The target was a HEPN domain-containing protein. Its site was a largely helical surface, where a few hydrophobic side chains lay among lysines and glutamates.

Target sequence: MDNSLLDYCNEMASITSSYPDLQNRNIVGRAYYHAFHHAKFHLDSRLDWIQTTTKGGVHMQLYSKLKGYDKEVSSITKLNAEKLYSKLNALKKLRTRADYKLESVITKEIANFSIEESKRISELFIEI

Starting minibinder, 63 residues: DEDYAGPSPGEARTLQFMPFESFVRFMMRNAGMSLEDAGRWFAEVFGVSRRTRLRLLARFRAQ

A model of the two together, with the target as the first chain:
């Protein structure tokens, strides 16, 4: 599975920027995107995704599947799906703040947390 | 299992605790924050009530 977005986040985190808040916001967004695409890739092969012909946001469809506890849509246990939902949702909230809540500051520590948590989500998919 | 009823109350509390523990441990380790400050920051960032924050802190301290 491609890790270039996470690798890029680590490289960006090492660079001093004239716009550190914007850089940190970009890192948060890309770290979330890395975790989301890993989740989608693995869940598409293990969830009954055939109903994606129904229009709607891909993010909402993924989260509805993870939260919905459908009986047999996945080889992933329902508890593990909820763990993935919890971790992905935390990163999504950080991304939402980074993209849309300009009054809140995104610190380097928040950006680095997003990187670490994104890595753990991709590792969790390998383990399950 | 015909219908998945969702996580047990204990599992639900553990699932809620997971992002809190990850966040506060990270901030204590990497930003030098006290547990109290990291917990307040978590509540601000993730939008949890004071009651929930205190419950999560109590669980963290008990382990």
């Amino acid at each position: 599975m491609d890790n270039s977005l996470l690798d890029y986040c680590n490289e960006m985190a090492s660079i001093t920027s004239s716009y550190p808040d914007l850089q940190n916001r970009n890192i948060v967004g890309r770290a979330y995107y890395h975790a989301f695409h890993h989740a989608k890739f693995h869940l598409d092969s293990r969830l009954d995704w055939i109903q994606t012909t129904t229009k709607g946001g891909v993010h909402m469809q993924l989260y509805s599947k993870l939260k919905g506890y459908d009986k047999e849509v996945s080889s992933i246990t329902k508890l593990n799906a909820e763990k993935l939902y919890s971790k992905l949702n935390a990163l999504k909230k950080l991304r939402t703040r980074a993209d849309y809540k300009l009054e809140s500051v995104i610190t380097k520590e928040i950006a680095n947390f997003s990187i670490e948590e994104s890595k753990r989500i991709s590792e969790l998919f390998i383990e399950i | 299992d015909e219908d998945y009823a969702g996580p047990s109350p204990g599992e639900a509390r553990t699932l809620q605790f997971m992002p809190f523990e990850s966040f506060v441990r990270f901030m204590m380790r990497n930003a030098g924050m006290s547990l109290e400050d990291a917990g307040r920051w978590f509540a601000e960032v993730f939008g949890v009530s004071r009651r929930t924050r205190l419950r999560l802190l109590a669980r963290f301290r008990a382990q």

At the outset, the binder's first helix ran from target Glu82, Lys83 and Ser86 across to the patch around target Ile110 and Phe113. Its second helix met target Ala90, Lys93, Leu94 and Arg97, and its N-terminal loop reached target Tyr69, Lys78 and Glu82. Every structure here was predicted and every binding outcome inferred from those predictions, with nothing measured.

The first candidate paired Leu15Ala with Phe46Tyr. Binder Leu15, in the first helix, lay against target Glu82 and Lys83 with a backbone hydrogen bond to Ser86, while binder Phe46, in the second, covered target Ala90, Lys93 and Leu94. Were the binder to take on both edits, the predicted result would be a loss of binding. No reliable pose emerged. Trimming the leucine or bringing a hydroxyl to a nonpolar patch could each have been responsible.

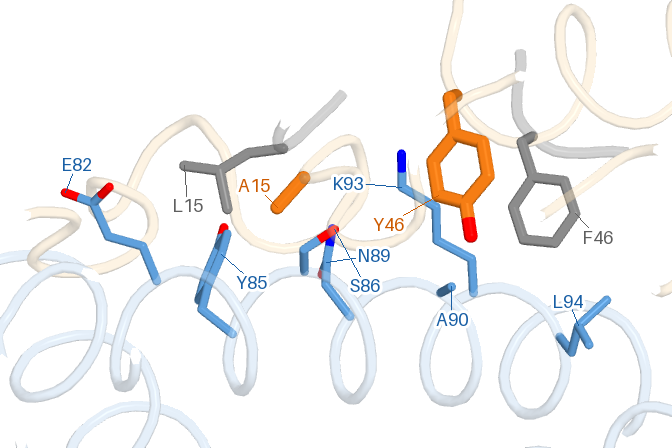
Phe46Tyr and Leu15Ala are overlaid on the baseline pose, with old side chains gray, new ones orange and target residues, including Glu82, Ser86, Ala90 and Leu94, blue. Dashes in these pictures mark polar contacts in a single prediction; a bond that most other predictions lack is treated as absent in the text.

Pro19Lys came next, also with Phe46Tyr. Binder Pro19, in the first helix, only grazed target Ser86 and Ala90, beside the patch under binder Phe46. With these edits, the predicted affinity fell, and the binder could not be placed with confidence. The tyrosine was common to both losses, which made it a suspect, though it was never tested alone.

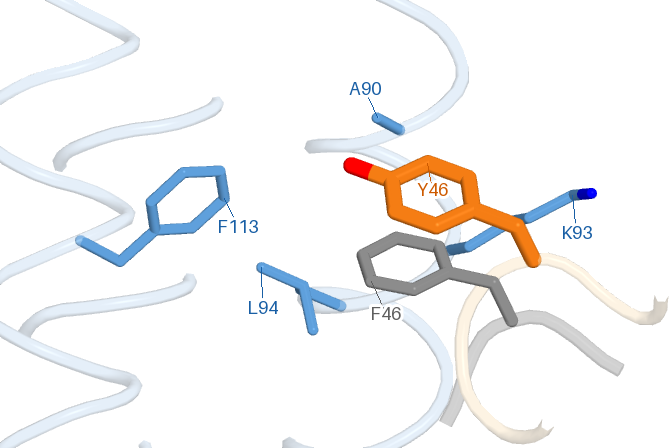
Phe46Tyr is overlaid on the baseline pose beside target Ala90, Lys93, Leu94 and Phe113.

Ser22His and Phe26Leu changed two first-helix residues resting on target Phe113, with binder Phe26 also reaching target Asn112 and Glu116. The computed consequence was that binding worsened. There was no dependable pose to inspect, but histidine may have crowded the target's ring, or leucine may have covered it less well.

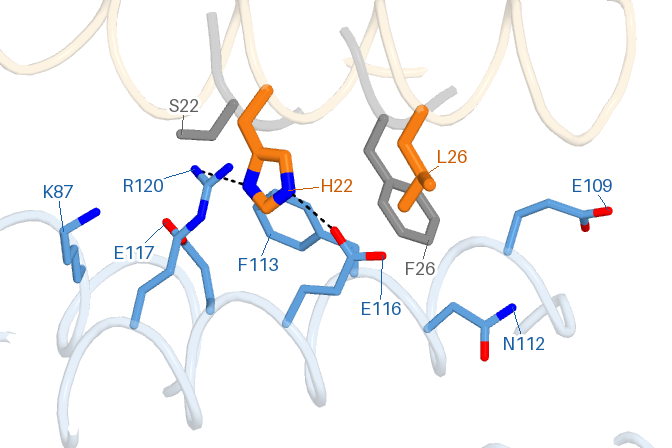
Ser22His and Phe26Leu are shown with target Asn112, Phe113 and Glu116.

Asp3Tyr and Tyr4Trp altered the binder's loop. Asp3 had no steady partner, whereas Tyr4 touched target Tyr69 and Lys78 and hydrogen-bonded to Glu82. All told, this variant was predicted to bind more weakly, and its placement was uncertain. Losing the tyrosine hydroxyl, adding bulk or removing a negative charge might each have contributed.

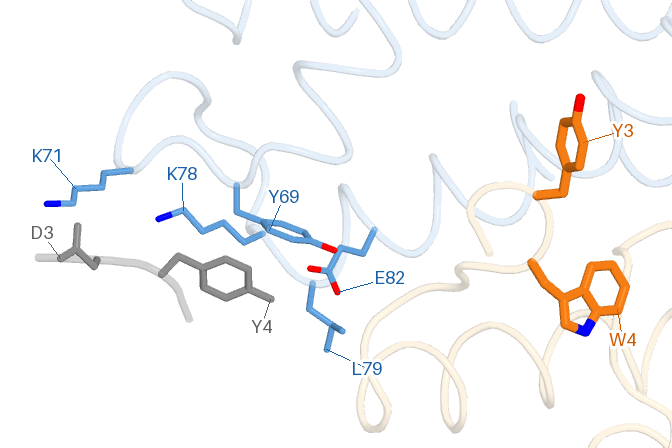
Asp3Tyr and Tyr4Trp are overlaid on the baseline pose near target Tyr69, Lys78 and Glu82.

Val45Leu and Arg50Glu were also made on the starting design. Binder Val45, in the second helix, touched target Leu94, and binder Arg50, in the third, made no lasting contact. The pair was evaluated for its effect on binding, and the predicted call was favorable, so it became the baseline. Leu45 kept target Leu94, extended to Arg97 and Ile110, and made a backbone hydrogen bond to Arg97. Elsewhere, binder Tyr4 lost target Tyr69, and binder Phe46 lost target Lys93. The longer side chain plausibly bridged neighbouring hydrophobic surfaces, although the charge reversal at position 50 may also have counted.

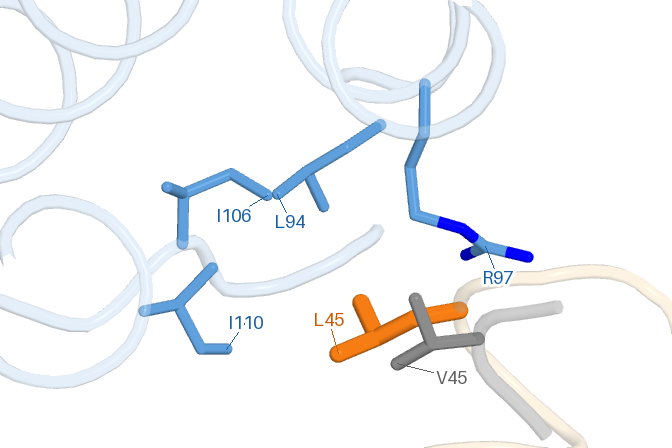
Val45Leu is shown with target Leu94, Arg97, Ile106 and Ile110.

On that baseline, Leu15Ala was combined with Met27Phe. Binder Leu15 still lay on target Glu82 and Lys83, and binder Met27, further along the first helix, on target Glu109 and Ile110. Were the binder to adopt these edits, the expected result would be a large loss of binding. No convincing pose was found. Alanine at position 15 had now featured in two losses, suggesting a need for bulk there, but a rigid ring may also have fitted poorly in place of flexible methionine.

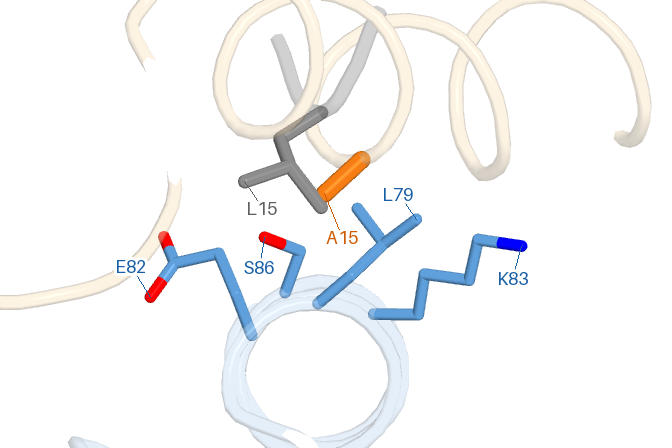
Leu15Ala is shown with target Leu79, Glu82, Lys83 and Ser86.

Pro7Lys and Glu44Thr followed. Binder Pro7, in the loop, brushed target Glu82, while binder Glu44, in the second helix, held target Arg97 through a salt bridge and a backbone hydrogen bond. With these edits, the modelled affinity fell sharply, leaving no trustworthy pose. Threonine cannot supply the charge and is less suited to a helix, and replacing proline may have loosened the loop.

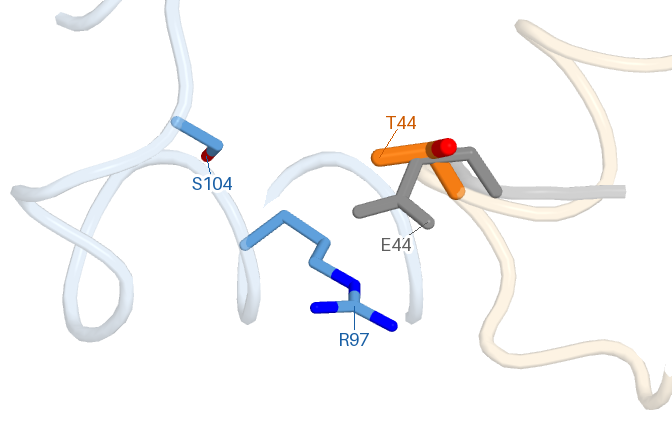
Glu44Thr is shown with target Arg97 and Ser104.

Another candidate joined Glu11Leu to Glu44Pro. Binder Glu11, in the first helix, had no steady contact, whereas binder Glu44 was paired with target Arg97. The predicted consequence was that binding worsened greatly, and the binder's position was unresolved. Proline would remove the salt bridge and could distort the second helix, though its effect could not be separated from that of Glu11Leu.

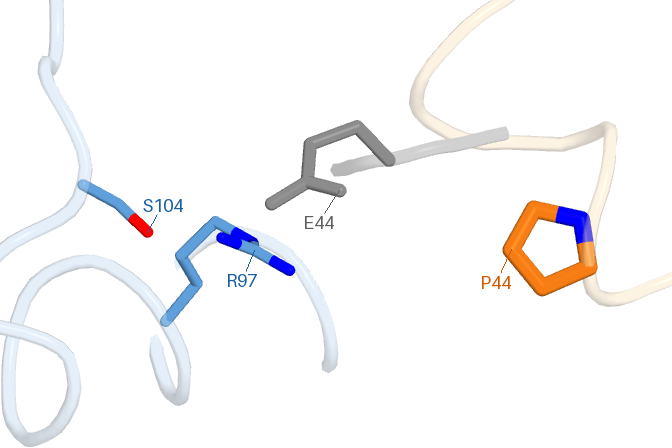
Glu44Pro is overlaid on the baseline pose beside target Arg97 and Ser104.

Thr14Leu and Pro19Ala both fell in the binder's first helix. Thr14 had no consistent partner, and Pro19 by now rested on target Ala90. All told, this variant was predicted to bind far more strongly, and it became the baseline. Leu14 merely skimmed target Glu82, while Ala19 made a backbone hydrogen bond to target Ser86. The pose shifted, bringing binder Pro7 onto target Tyr63, binder Leu15 onto target Tyr85 and binder Glu11 into a salt bridge with target Lys67. Binder Leu45 gave up its hydrogen bond to target Arg97. Alanine has the amide hydrogen that proline lacks, which may have let the helix settle against the target, but neither edit was tested alone.

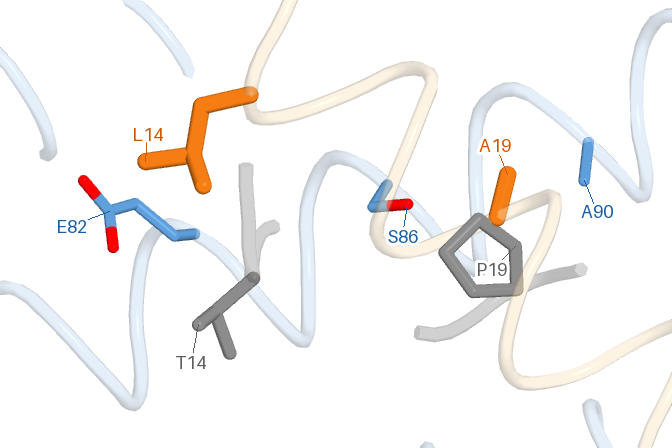
Pro19Ala and Thr14Leu are shown with target Glu82, Ser86 and Ala90.

Tyr4Asp and Leu15Gln were tried in this new setting, where binder Tyr4 lay on target Lys55 and binder Leu15 on target Glu82 and Tyr85. When their effect on binding was computed, the call was roughly neutral, and the baseline stayed. Asp4 only grazed target Lys67. Gln15 preserved the leucine's contacts and added hydrogen bonds to target Tyr63 and Glu82. Those gains may have been offset, since binder Glu11 neared the like charge of target Glu82 and binder Leu45 left target Leu94.

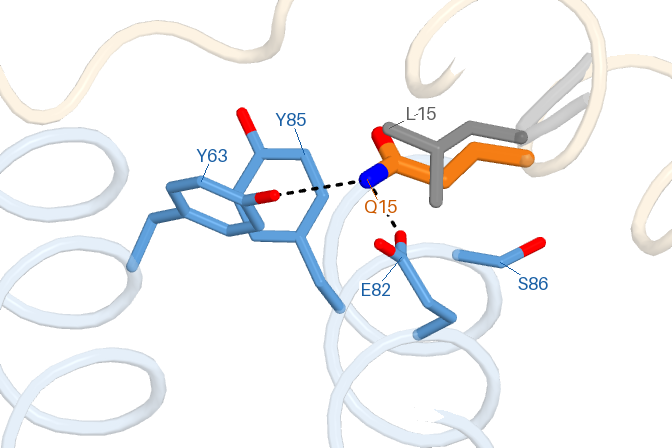
Leu15Gln is shown with target Tyr63, Glu82, Tyr85 and Ser86.

Tyr4Phe and Leu45Val changed the binder's contact with target Lys55 and its bridge across target Leu94, Arg97 and Ile110. Were the binder to take these on, the predicted result would be little change in binding, and they were not kept. Phe4 moved to target Met60 and Ser64. Val45 touched target Ile110 and made a backbone hydrogen bond to Arg97, while binder Glu44 lost both its links to that arginine. Neither the leucine nor that salt bridge seemed indispensable here, although Phe4 may have compensated.

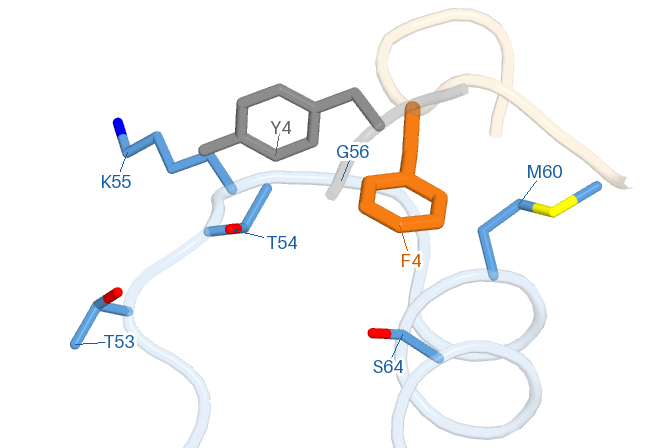
Tyr4Phe is shown with target Thr54, Lys55, Met60 and Ser64.

Tyr4Ala and Leu15Phe removed the ring lying on target Lys55 and enlarged the residue facing target Glu82 and Tyr85. With these edits, the predicted affinity stayed about where it was, and the baseline was retained. Ala4 made only glancing contact with target Thr54 and Lys55, while Phe15 spread over target Tyr63, Glu82, Tyr85 and Ser86. Position 15 apparently had room for a ring, and the one at position 4 looked expendable.

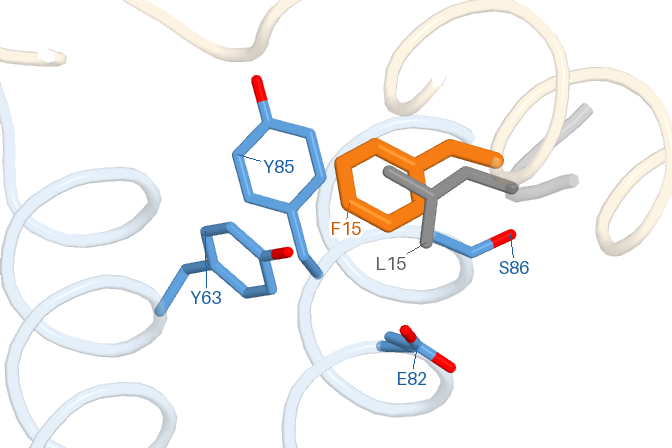
Leu15Phe is shown with target Tyr63, Glu82, Tyr85 and Ser86.

Leu15Ile came with Phe46His. Binder Leu15 sat on target Glu82 and Tyr85, and binder Phe46 on target Ala90, Lys93 and Leu94. The modelled consequence was that binding worsened severely, with no credible pose. Histidine is smaller and more polar than phenylalanine and probably suited that patch poorly, while the branching of isoleucine next to the backbone could also have interfered.

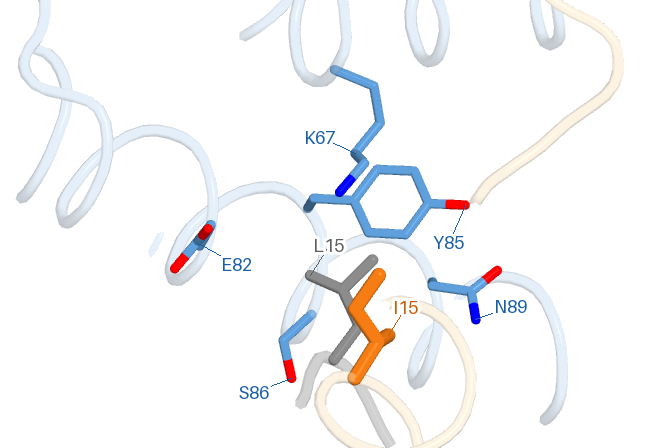
Leu15Ile is shown with target Lys67, Glu82, Tyr85 and Ser86.

Phe23Glu and Met27Tyr replaced two first-helix residues that met target Phe113, with the methionine also touching target Glu109. All told, this variant was predicted to bind far more weakly, and it could not be positioned reliably. Burying a carboxylate against an aromatic ring near target glutamates was a likely cost. This was also the second loss involving an aromatic residue at position 27.

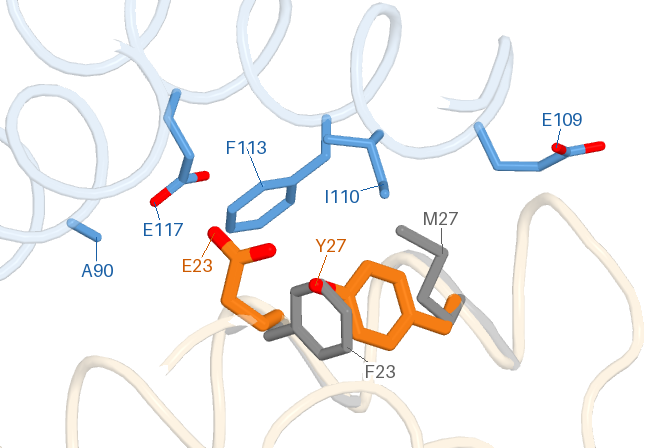
Phe23Glu and Met27Tyr are overlaid on the baseline pose near target Glu109, Ile110, Phe113 and Glu117.

Pro7Phe and Phe46Pro altered the binder's loop contact with target Tyr63 and its cover over target Ala90, Lys93 and Leu94. The pair was evaluated for binding, and the predicted call was strongly unfavorable. In a shifted pose, Phe7 lay on target Lys67 and Tyr85, and Pro46 held only target Lys93. Binder Leu45 lost target Ile110. New loop contacts, including a salt bridge from binder Asp3 to target Lys92, apparently could not replace the second helix's hydrophobic packing.

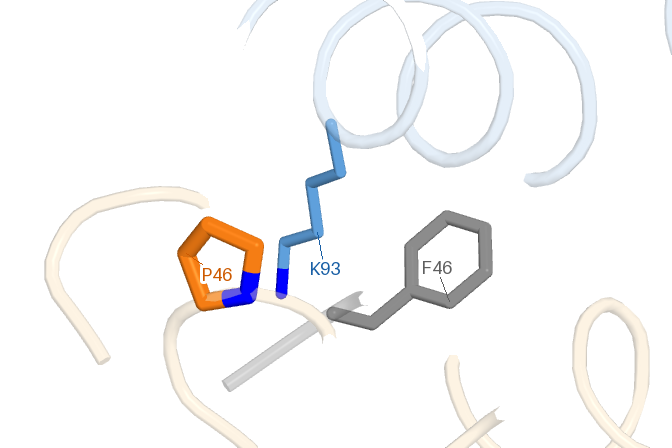
Phe46Pro is shown beside target Lys93, with the baseline binder overlaid on the variant's pose.

Tyr4Asp was then paired with Ala19Ser. Binder Tyr4 rested on target Lys55, and binder Ala19 made its backbone hydrogen bond to target Ser86. Were the binder to carry both edits, the expected result would be essentially no change in binding, so the baseline stood. Asp4 had no steady partner. Ser19 hydrogen-bonded to the backbone of target Ser86, while binder Leu15 lost its own bond to that residue, perhaps an even trade.

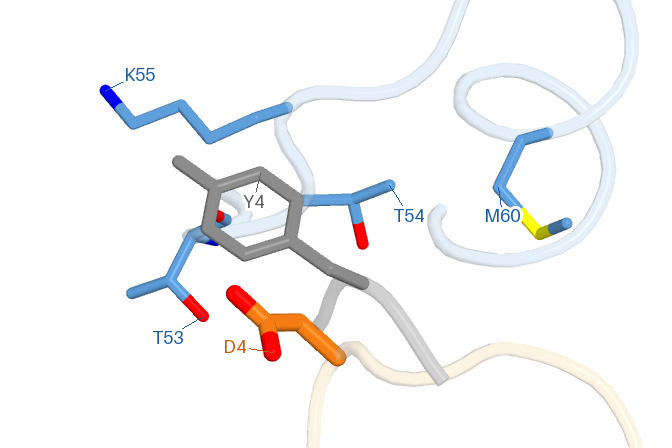
Tyr4Asp is shown with target Thr53, Thr54, Lys55 and Met60.

The best design overall carried Thr14Leu, Pro19Ala, Val45Leu and Arg50Glu. It was predicted to bind far better than the start, with a confidently modelled interface.

Final sequence: DEDYAGPSPGEARLLQFMAFESFVRFMMRNAGMSLEDAGRWFAELFGVSERTRLRLLARFRAQ

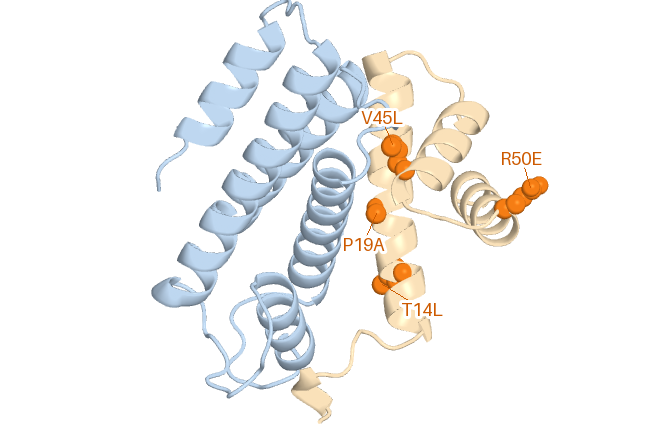
The whole final complex is shown with the target pale blue, the binder pale orange and the side chains that differ from the start as orange spheres.

The predictions favored a binder that covered two adjoining hydrophobic patches. Binder Phe23, Phe26 and Met27 gathered around target Phe113, while binder Trp41, Leu45 and Phe46 together covered target Ala90, Leu94 and Ile110. Every candidate that replaced Phe46 fared worse, though each carried a second edit. Position 45 accepted leucine or valine. Salt bridges flanked this core, from binder Glu11 to target Lys67 and from binder Glu44 to target Arg97.

Near target Ser86, the models favored a small residue at binder position 19, alanine or serine, and a substantial one at 15, where leucine, glutamine and phenylalanine all served. Position 4 was permissive in the final pose, and positions 14 and 50 made little or no contact. With the caution that all edits came in pairs, the predictions argued against alanine or isoleucine at 15, a charge at 23, aromatic rings at 27, threonine or proline at 44, and a polar ring or proline at 46.